The target is cysteine proteinase inhibitor 5-like, from Cucumis.

Target sequence: MASDPVPGAGGYTPVKDPQSPHMKELAEWAVAEYNKKEGTHLRFVCILECESQIVEGVNYRFILKANDEKANEGNYEAIVWEKTWEDFKELVYFKQLLLSES

Starting nanobody, numbered sequentially along the chain: QVQLVESGGGLVQPGGSLRLSCAASGFSIDDDDVIFIGWFRQAPGQGLEAVAAISADGSDIYYADSVKGRFTISRDNSKNTLYLQMNSLRAEDTAVYYCAAEAHVTDGSGDLGIYWGQGTLVTVSS

Modelled complex:
């Protein structure tokens, strides 16, 4: 139970400072983790939005910008589950967003 | 500066109740810099378990499955104090209970820190 991922369902609340050092660290880590899992080479650019949800720990939902290795710019949704007391994080969701997707 | 002090632990029979308190100082438990404040416990020979947590504005609450329906997290912002009401206590609830808060560090770095109390022992035994 403590080790189970908790999928992001229900309400997320905007974080106070989406550009804080910790938020940037998590967002960069999410892109790096996705690259490692998928064999891609996305380059993190910036955070566009960041929200949080209290679970066993915190789910952080990012809308972030990244470039692929051909310099194509894309927006991505990522969810990172963090349990700071265990120094634990897990990428639970990562998907490129389409421009018309809303 | 940040300090969390737990109280209210003790020896109680199965089926009994206890209320734990966590007095916070050095920050306001409803401050926007706070991510969550909550209760953790560690039983002998086991790892640390998150029991319950509440967000700074009180809108988001977590309970472990093992305590749902029996424990209630609450707070009194005017006293800057977090509570855990524990009802229908069982032997497996025996543990040291810790108050913890995750918040932005006030040193200007923007980093997050997690701050712990010293813990209060709850023993549920006949």
């Amino acid at each position: 139970m403590a080790s189970d991922p908790v999928p992001g369902a229900g309400g997320y609340t905007p974080v106070k400072d989406p550009q804080s050092p910790h938020m940037k660290e998590l967002a960069e880590w999410a892109v790096a983790e996705y690259n490692k899992k998928e064999g891609t080479h996305l380059r993190f650019v910036c955070i566009l939005e960041c929200e949080s949800q209290i679970v066993e720990g915190v789910n952080y939902r990012f809308i972030l910008k990244a470039n692929d290795e051909k310099a194509n710019e894309g927006n991505y949704e990522a969810i990172v589950w963090e349990k700071t007391w265990e120094d634990f994080k897990e990428l639970v969701y990562f998907k490129q967003l389409l421009l018309s997707e809303s | 500066q940040v300090q969390l002090v737990e109280s209210g632990g003790g020896l109680v029979q199965p089926g009994g109740s206890l209320r734990l308190s966590c007095a916070a100082s050095g920050f306001s438990i409803d401050d926007d810099d706070v991510i969550f404040i909550g209760w953790f416990r560690q039983a002998p020979g086991q790892g640390l378990e998150a029991v319950a947590a509440i967000s700074a504005d009180g809108s988001d609450i977590y309970y472990a499955d093992s305590v749902k329906g029996r424990f209630t997290i609450s707070r009194d912002n005017s006293k800057n104090t977090l509570y855990l009401q524990m009802n229908s206590l069982r032997a497996e609830d025996t543990a040291v209970y810790y108050c913890a808060a995750e918040a932005h560090v006030t040193d200007g770095s923007g980093d997050l820190g997690i701050y712990w109390g010293q813990g209060t022992l709850v023993t549920v035994s006949s």

All structures here are computer models, and every effect on binding is predicted from them rather than measured.

In the binder, Ser55 of CDR2 only grazes target Ile54, and Val105 of CDR3 makes no lasting contact. Evaluate S55N with V105T: better binder, worse binder, or equivalent?

Prediction: Better binder. Asn55 rests against target Ile54, and binder Ile35 gains contact with target Val58. Thr105 stays clear of the target, so the asparagine is the likelier cause, though neither swap is tested alone. Both carry forward into the parent, the design on which the next round builds.

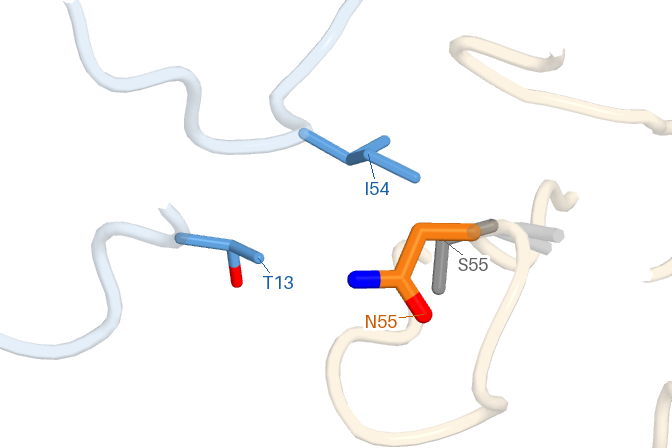
S55N beside target Thr13 and Ile54, with the old side chain in gray, the new one in orange and target residues in blue. Only one of the repeated predictions is pictured each time, with dashes for its possible hydrogen bonds; the text counts only contacts that most of the models share.

Binder Asn55 now sits against target Ile54. Is N55Q likely to be harmful to binding?

Prediction: Yes, likely very harmful. Gln55 keeps that contact and adds hydrogen bonds to target Thr13 and the backbone of Ser52, but binder Tyr62 loses its contact with Ile54. The longer amide may reach its new partners at the expense of the surrounding fit. The parent keeps Asn55.

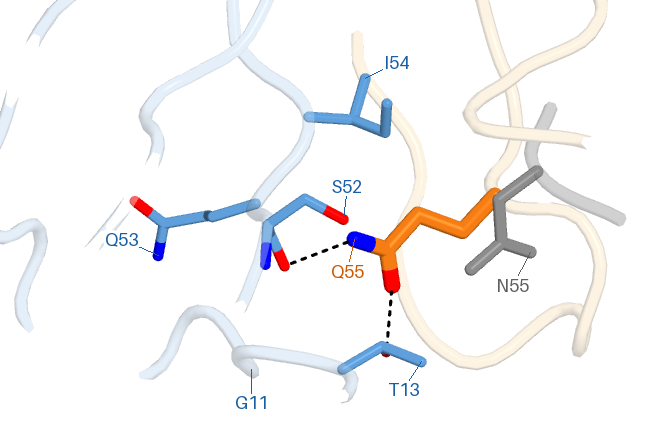
N55Q with target Gly11, Thr13, Ser52, Gln53 and Ile54.

Binder Asp60, in CDR2, lies against target Ile54 and hydrogen-bonds to its backbone. Glu102, in CDR3, touches and hydrogen-bonds to target Thr84 but sits near the like charge of target Glu82. How does D60L with E102Y rate for binding?

Prediction: Very harmful, most likely. Leu60 gives up the backbone bond and touches target Gly11 instead. Tyr102 hydrogen-bonds to target His22 and Glu82 and leans on Val58 and Thr84. The lost backbone bond may outweigh these gains, but the round cannot separate the swaps. Neither is kept.

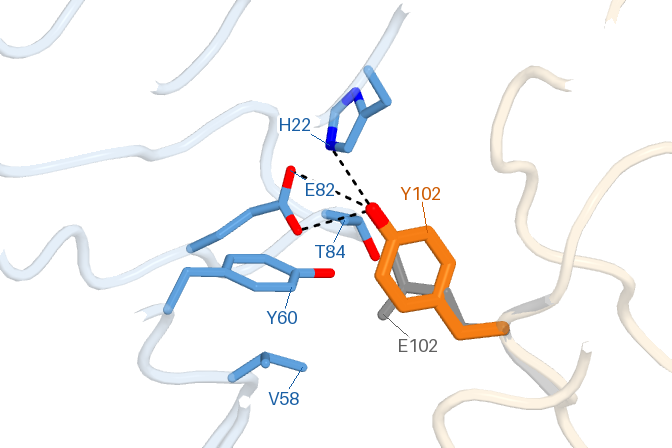
E102Y among target His22, Val58, Tyr60, Glu82 and Thr84.

Binder Ile114, in CDR3, only brushes target Thr84 and Trp85. Does I114K give a better, worse or equivalent binder?

Prediction: Better binder. Lys114 settles against target Thr84, and binder Asn55 gains a hydrogen bond to target Thr13. No salt bridge appears, so the benefit may come from the reach of a flexible side chain more than from its charge. Lys114 joins the parent.

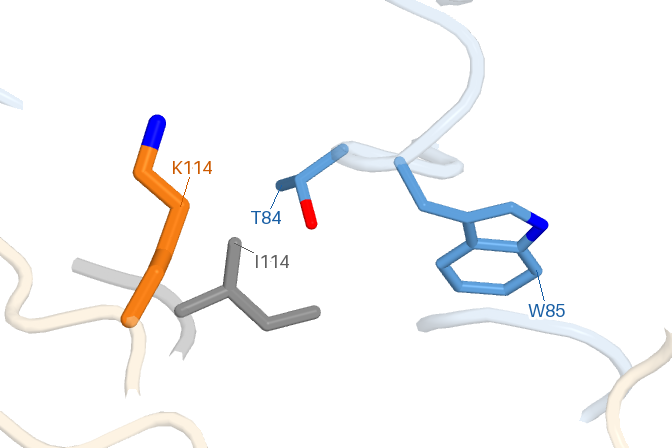
I114K next to target Thr84 and Trp85.

Binder His104, in CDR3, contacts target Val15. Is H104F likely to harm binding?

Prediction: No, likely beneficial. Phe104 keeps target Val15 and also reaches Ser20 and Met23. A nonpolar ring probably suits the greasy valine and methionine side chains better than a polar imidazole does. Phe104 is carried forward.

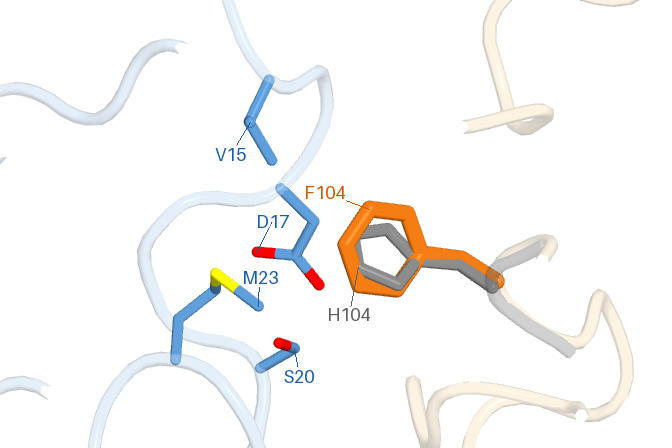
H104F with target Val15, Asp17, Ser20 and Met23.

Binder Asp60 bonds to the backbone of target Ile54, while binder Lys114 lies against target Thr84. How does D60Y with K114I rate?

Prediction: Harmful, most likely. Tyr60 trades Ile54 for target Gly11, and Ile114 hardly reaches Thr84. Binder Asn55 loses target Thr13 and binder Tyr62 loses Ile54, although binder Asp111 picks up target Pro21 and the backbone of His22. Undoing the favorable lysine swap probably costs something, and the disturbed CDR2 contacts may add to it. The parent stands.

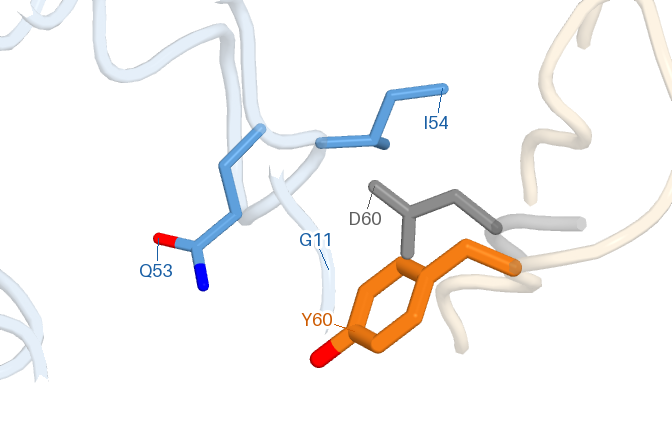
D60Y near target Gly11, Gln53 and Ile54.

Binder Phe104 touches target Val15, Ser20 and Met23. Evaluate F104Y: better binder, worse binder, or equivalent?

Prediction: Worse binder. Tyr104 still meets Val15 and Ser20 but loses Met23. The added hydroxyl may be too polar or too bulky for this spot. Histidine also misses the methionine, which suggests a preference for a wholly nonpolar ring. Phe104 stays.

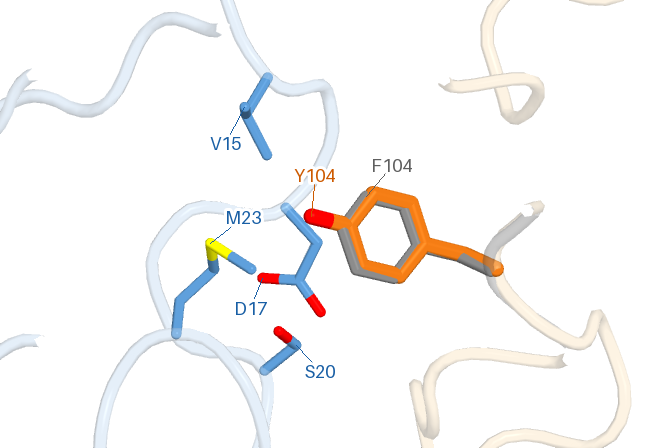
F104Y with target Val15, Asp17, Ser20 and Met23.

Binder Gly110, in CDR3, skims target Ser20 and Pro21. Is G110D likely to be harmful to binding?

Prediction: No, likely neutral. Asp110 makes contact with target Asp17 and Ser20, but this brings two negative charges close together. The added contact and the repulsion may cancel. The parent keeps its glycine.

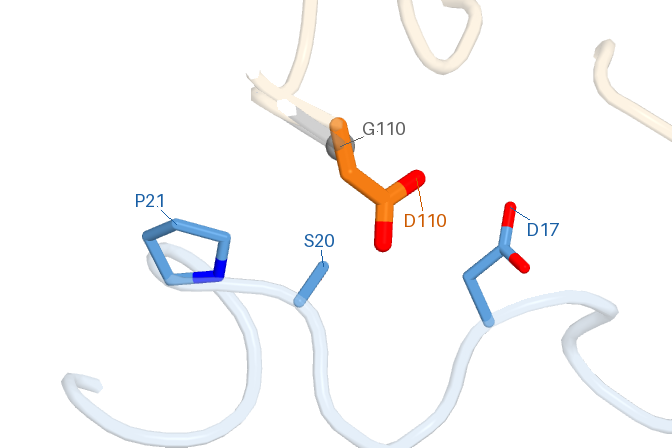
G110D beside target Asp17, Ser20 and Pro21.

Binder Leu112, in CDR3, rests on His22 in a target helix. How does L112H rate as a change to binding?

Prediction: Harmful, most likely. His112 touches the same target residue, so the contacts alone do not explain the loss. Leucine may offer the target's ring a better nonpolar surface, and it is retained.

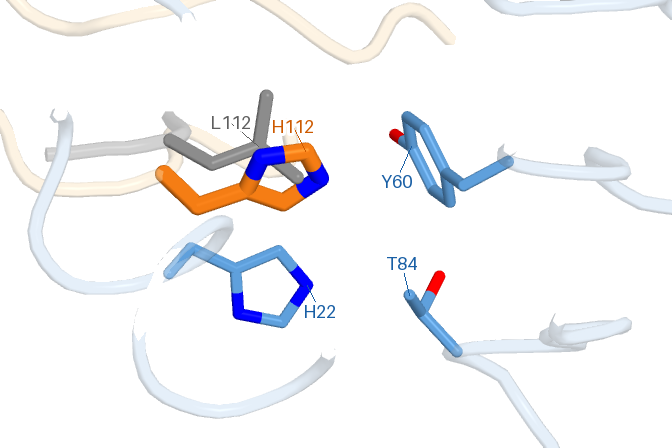
L112H with target His22, Tyr60 and Thr84.

Binder Asp60 holds the backbone of target Ile54, whereas Thr106 in CDR3 has no stable partner on the target. Evaluate D60Y with T106P: better, worse, or equivalent?

Prediction: Worse binder. Tyr60 lies against target Gly11 and bonds to that backbone instead, while Pro106 stays off the target. Again binder Asn55 loses target Thr13 and binder Tyr62 loses Ile54. The repeated pattern points to the swap at position 60, though proline could also alter the shape of CDR3. Both swaps are dropped.

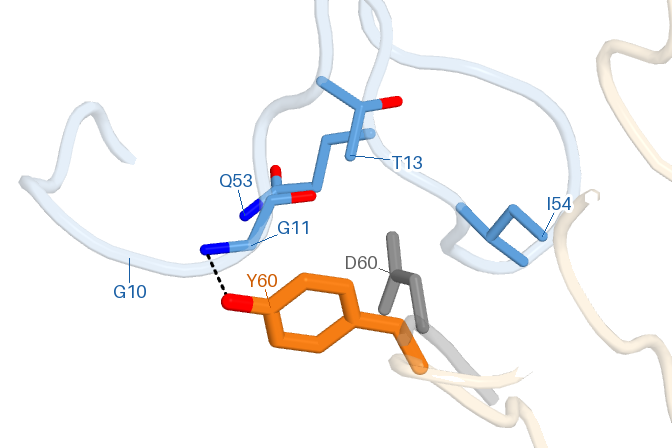
D60Y with target Gly10, Gly11, Thr13, Gln53 and Ile54.

Binder Tyr62, in CDR2, lies across target Ile54, Val55 and Glu56. Is Y62L likely to harm binding?

Prediction: Yes, likely very harmful. Leu62 keeps Ile54 and Val55 but no longer reaches Glu56, and binder Ala50 loses contact with target Trp85. The broad aromatic side chain seems to help seat the binder in a way that hydrophobicity alone cannot. Tyr62 remains.

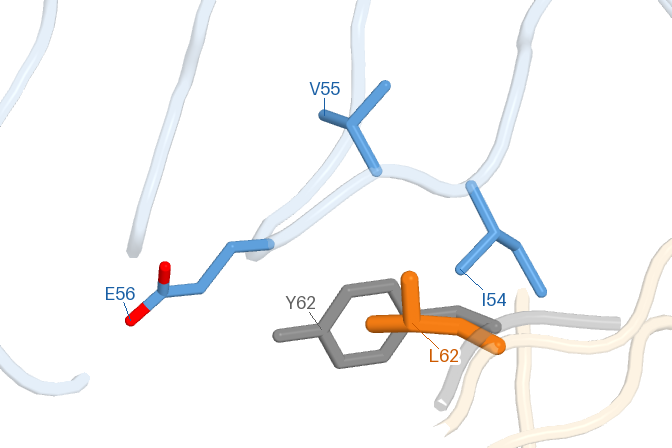
Y62L against target Ile54, Val55 and Glu56.

Binder Asn55 and Asp60 both touch target Ile54, the first hydrogen-bonding to target Thr13 and the second to the Ile54 backbone. How does N55S with D60F rate?

Prediction: Harmful, most likely. Both hydrogen bonds disappear. Ser55 scarcely meets Ile54, Phe60 shifts to target Gly11, and binder Tyr62 also comes off Ile54. The hold of CDR2 on this strand probably loosens, and either swap could contribute. The parent is unchanged.

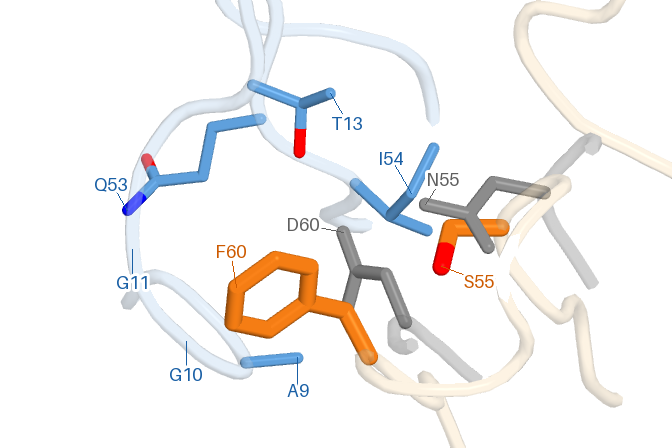
D60F and N55S near target Ala9, Gly10, Gly11, Thr13, Gln53 and Ile54.

In the binder's CDR1, Ser28 makes no lasting contact, while Asp32 touches target Lys16 and forms a salt bridge with it. Does S28A with D32E give a better, worse or equivalent binder?

Prediction: Equivalent. Ala28 stays free of the target, and Glu32 touches Lys16 without the salt bridge. That bridge may matter little because binder Asp33 pairs with the same lysine. Neither swap is adopted.

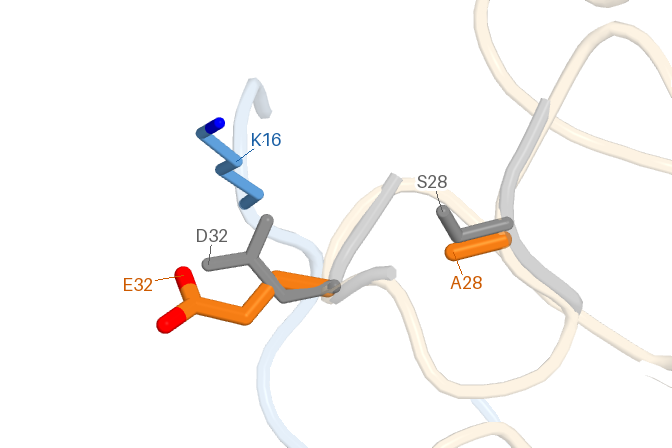
D32E and S28A shown with target Lys16.

Binder Ser109, in CDR3, makes only glancing contact with target Pro21. Is S109V likely to be harmful to binding?

Prediction: No, likely neutral. Val109 meets the proline just as lightly. The position appears to lie at the rim, where a more hydrophobic side chain finds little to cover. Ser109 stays.

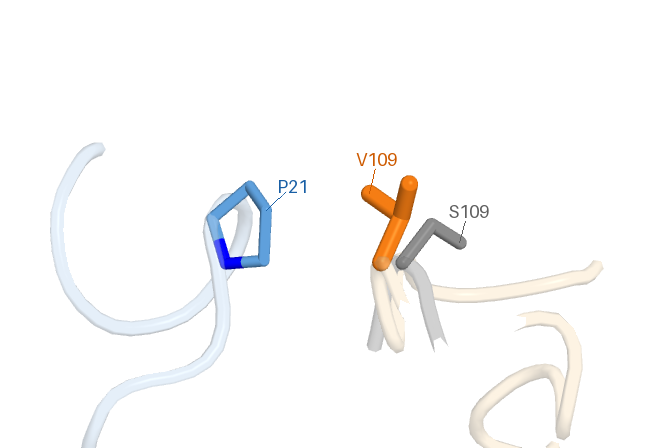
S109V beside target Pro21.

Binder Asp31, in CDR1, just brushes target Lys16. How does the charge reversal D31K rate?

Prediction: Neutral, most likely. Lys31 has no persistent contact with the target. It can probably point into solvent and avoid the positive charge of Lys16. The parent keeps Asp31.

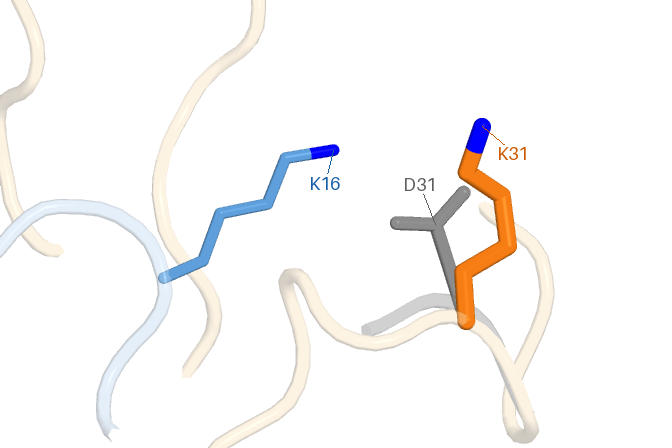
D31K near target Lys16.

In the binder's CDR3, Gly113 has no regular target contact and Lys114 rests on target Thr84. Evaluate G113K with K114L: better binder, worse binder, or equivalent?

Prediction: Equivalent. Lys113 finds no partner, and Leu114 lies against target Trp85 instead of Thr84. One contact may replace the other, which fits the idea that packing matters more than charge at position 114. The pair is not carried forward.

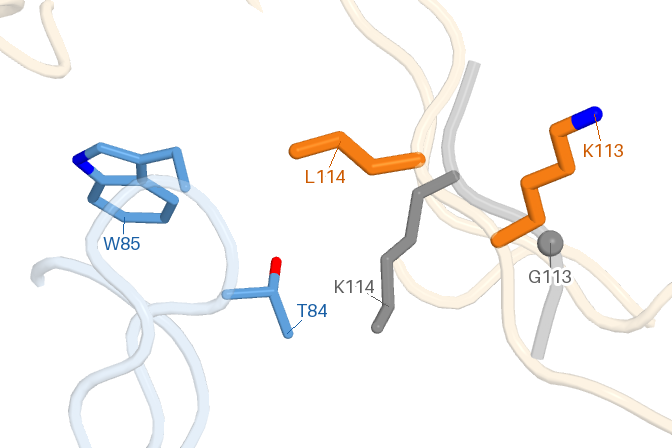
K114L and G113K with target Thr84 and Trp85.

Binder Phe36, in CDR1, covers target Ile54 and Val58, and binder Glu102 hydrogen-bonds to target Thr84. Is F36S with E102R likely to harm binding?

Prediction: Yes, likely harmful. Ser36 keeps only Ile54. Arg102 still touches Thr84 but exchanges that hydrogen bond for one to target His22 and a salt bridge with target Glu82. Binder Ile35 gains target Val15, while binder Phe104 gains target Lys16 and Asp17 and loses Met23. Lost nonpolar packing may outweigh the new charge pair, though neither swap is isolated. Both are discarded.

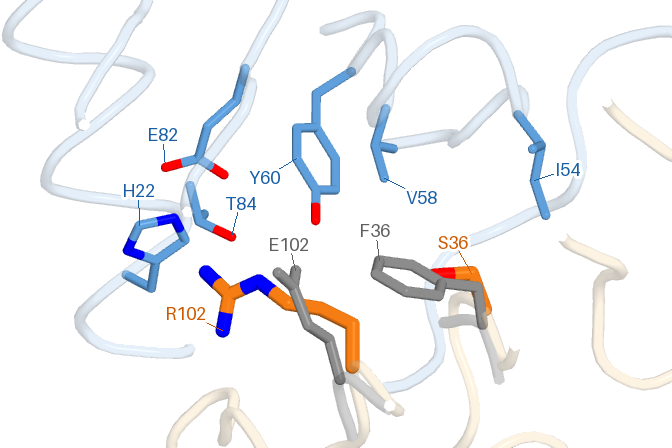
E102R and F36S among target His22, Ile54, Val58, Tyr60, Glu82 and Thr84.

Binder Tyr62 spans target Ile54, Val55 and Glu56 in the parent. How does Y62S rate as a change to binding?

Prediction: Very harmful, most likely. Ser62 reaches only Ile54. Elsewhere, binder Ala50, Asn55 and Phe104 lose target Trp85, Thr13 and Met23, respectively. As with leucine, removing the ring has distant effects, suggesting that it helps set the angle of the whole binder. Tyr62 is kept.

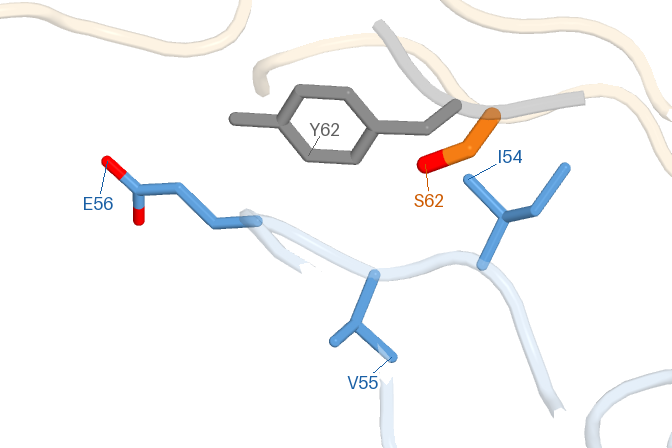
Y62S against target Ile54, Val55 and Glu56.

Which design comes out best overall?

The parent carrying S55N, V105T, I114K and H104F is predicted to bind far better than the starting nanobody, and its interface is modelled with confidence.

Final sequence: QVQLVESGGGLVQPGGSLRLSCAASGFSIDDDDVIFIGWFRQAPGQGLEAVAAINADGSDIYYADSVKGRFTISRDNSKNTLYLQMNSLRAEDTAVYYCAAEAFTTDGSGDLGKYWGQGTLVTVSS

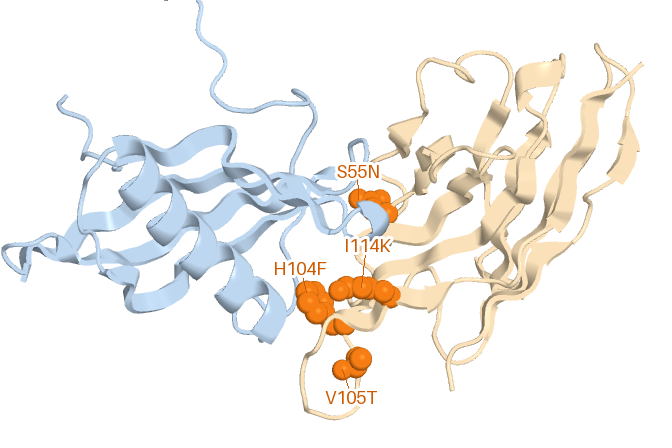
The whole final complex, with the target in pale blue, the binder in pale orange and side chains that differ from the start as orange spheres.

What does this target want from a binder?

The predictions favor a close fit around target Ile54 and its neighbors. On the binder, that means an aromatic Tyr62, a short amide at Asn55 and Asp60 bonded to the target backbone, with Ile35 and Phe36 covering target Val58. The support for Asp60 and Phe36 comes only from paired swaps.

In CDR3 they favor a nonpolar ring at 104 for target Val15 and Met23, leucine at 112 for target His22, and a side chain at 114 that reaches target Thr84 or Trp85. The best model also has binder Glu102 bonded to Thr84, CDR1 acids paired with target Lys16, and framework Phe40, Leu48, Ala50 and Trp116 around Trp85, although no round tests those framework positions.

The predictions argue against removing the ring at binder position 62, lengthening the amide at 55, placing polar rings at 104 or 112, and probably putting bulky side chains at 60. The swaps tried at 28, 31, 32, 109 and 110 make little predicted difference, and new hydrogen bonds seem to bring no net gain when existing packing is lost along the way.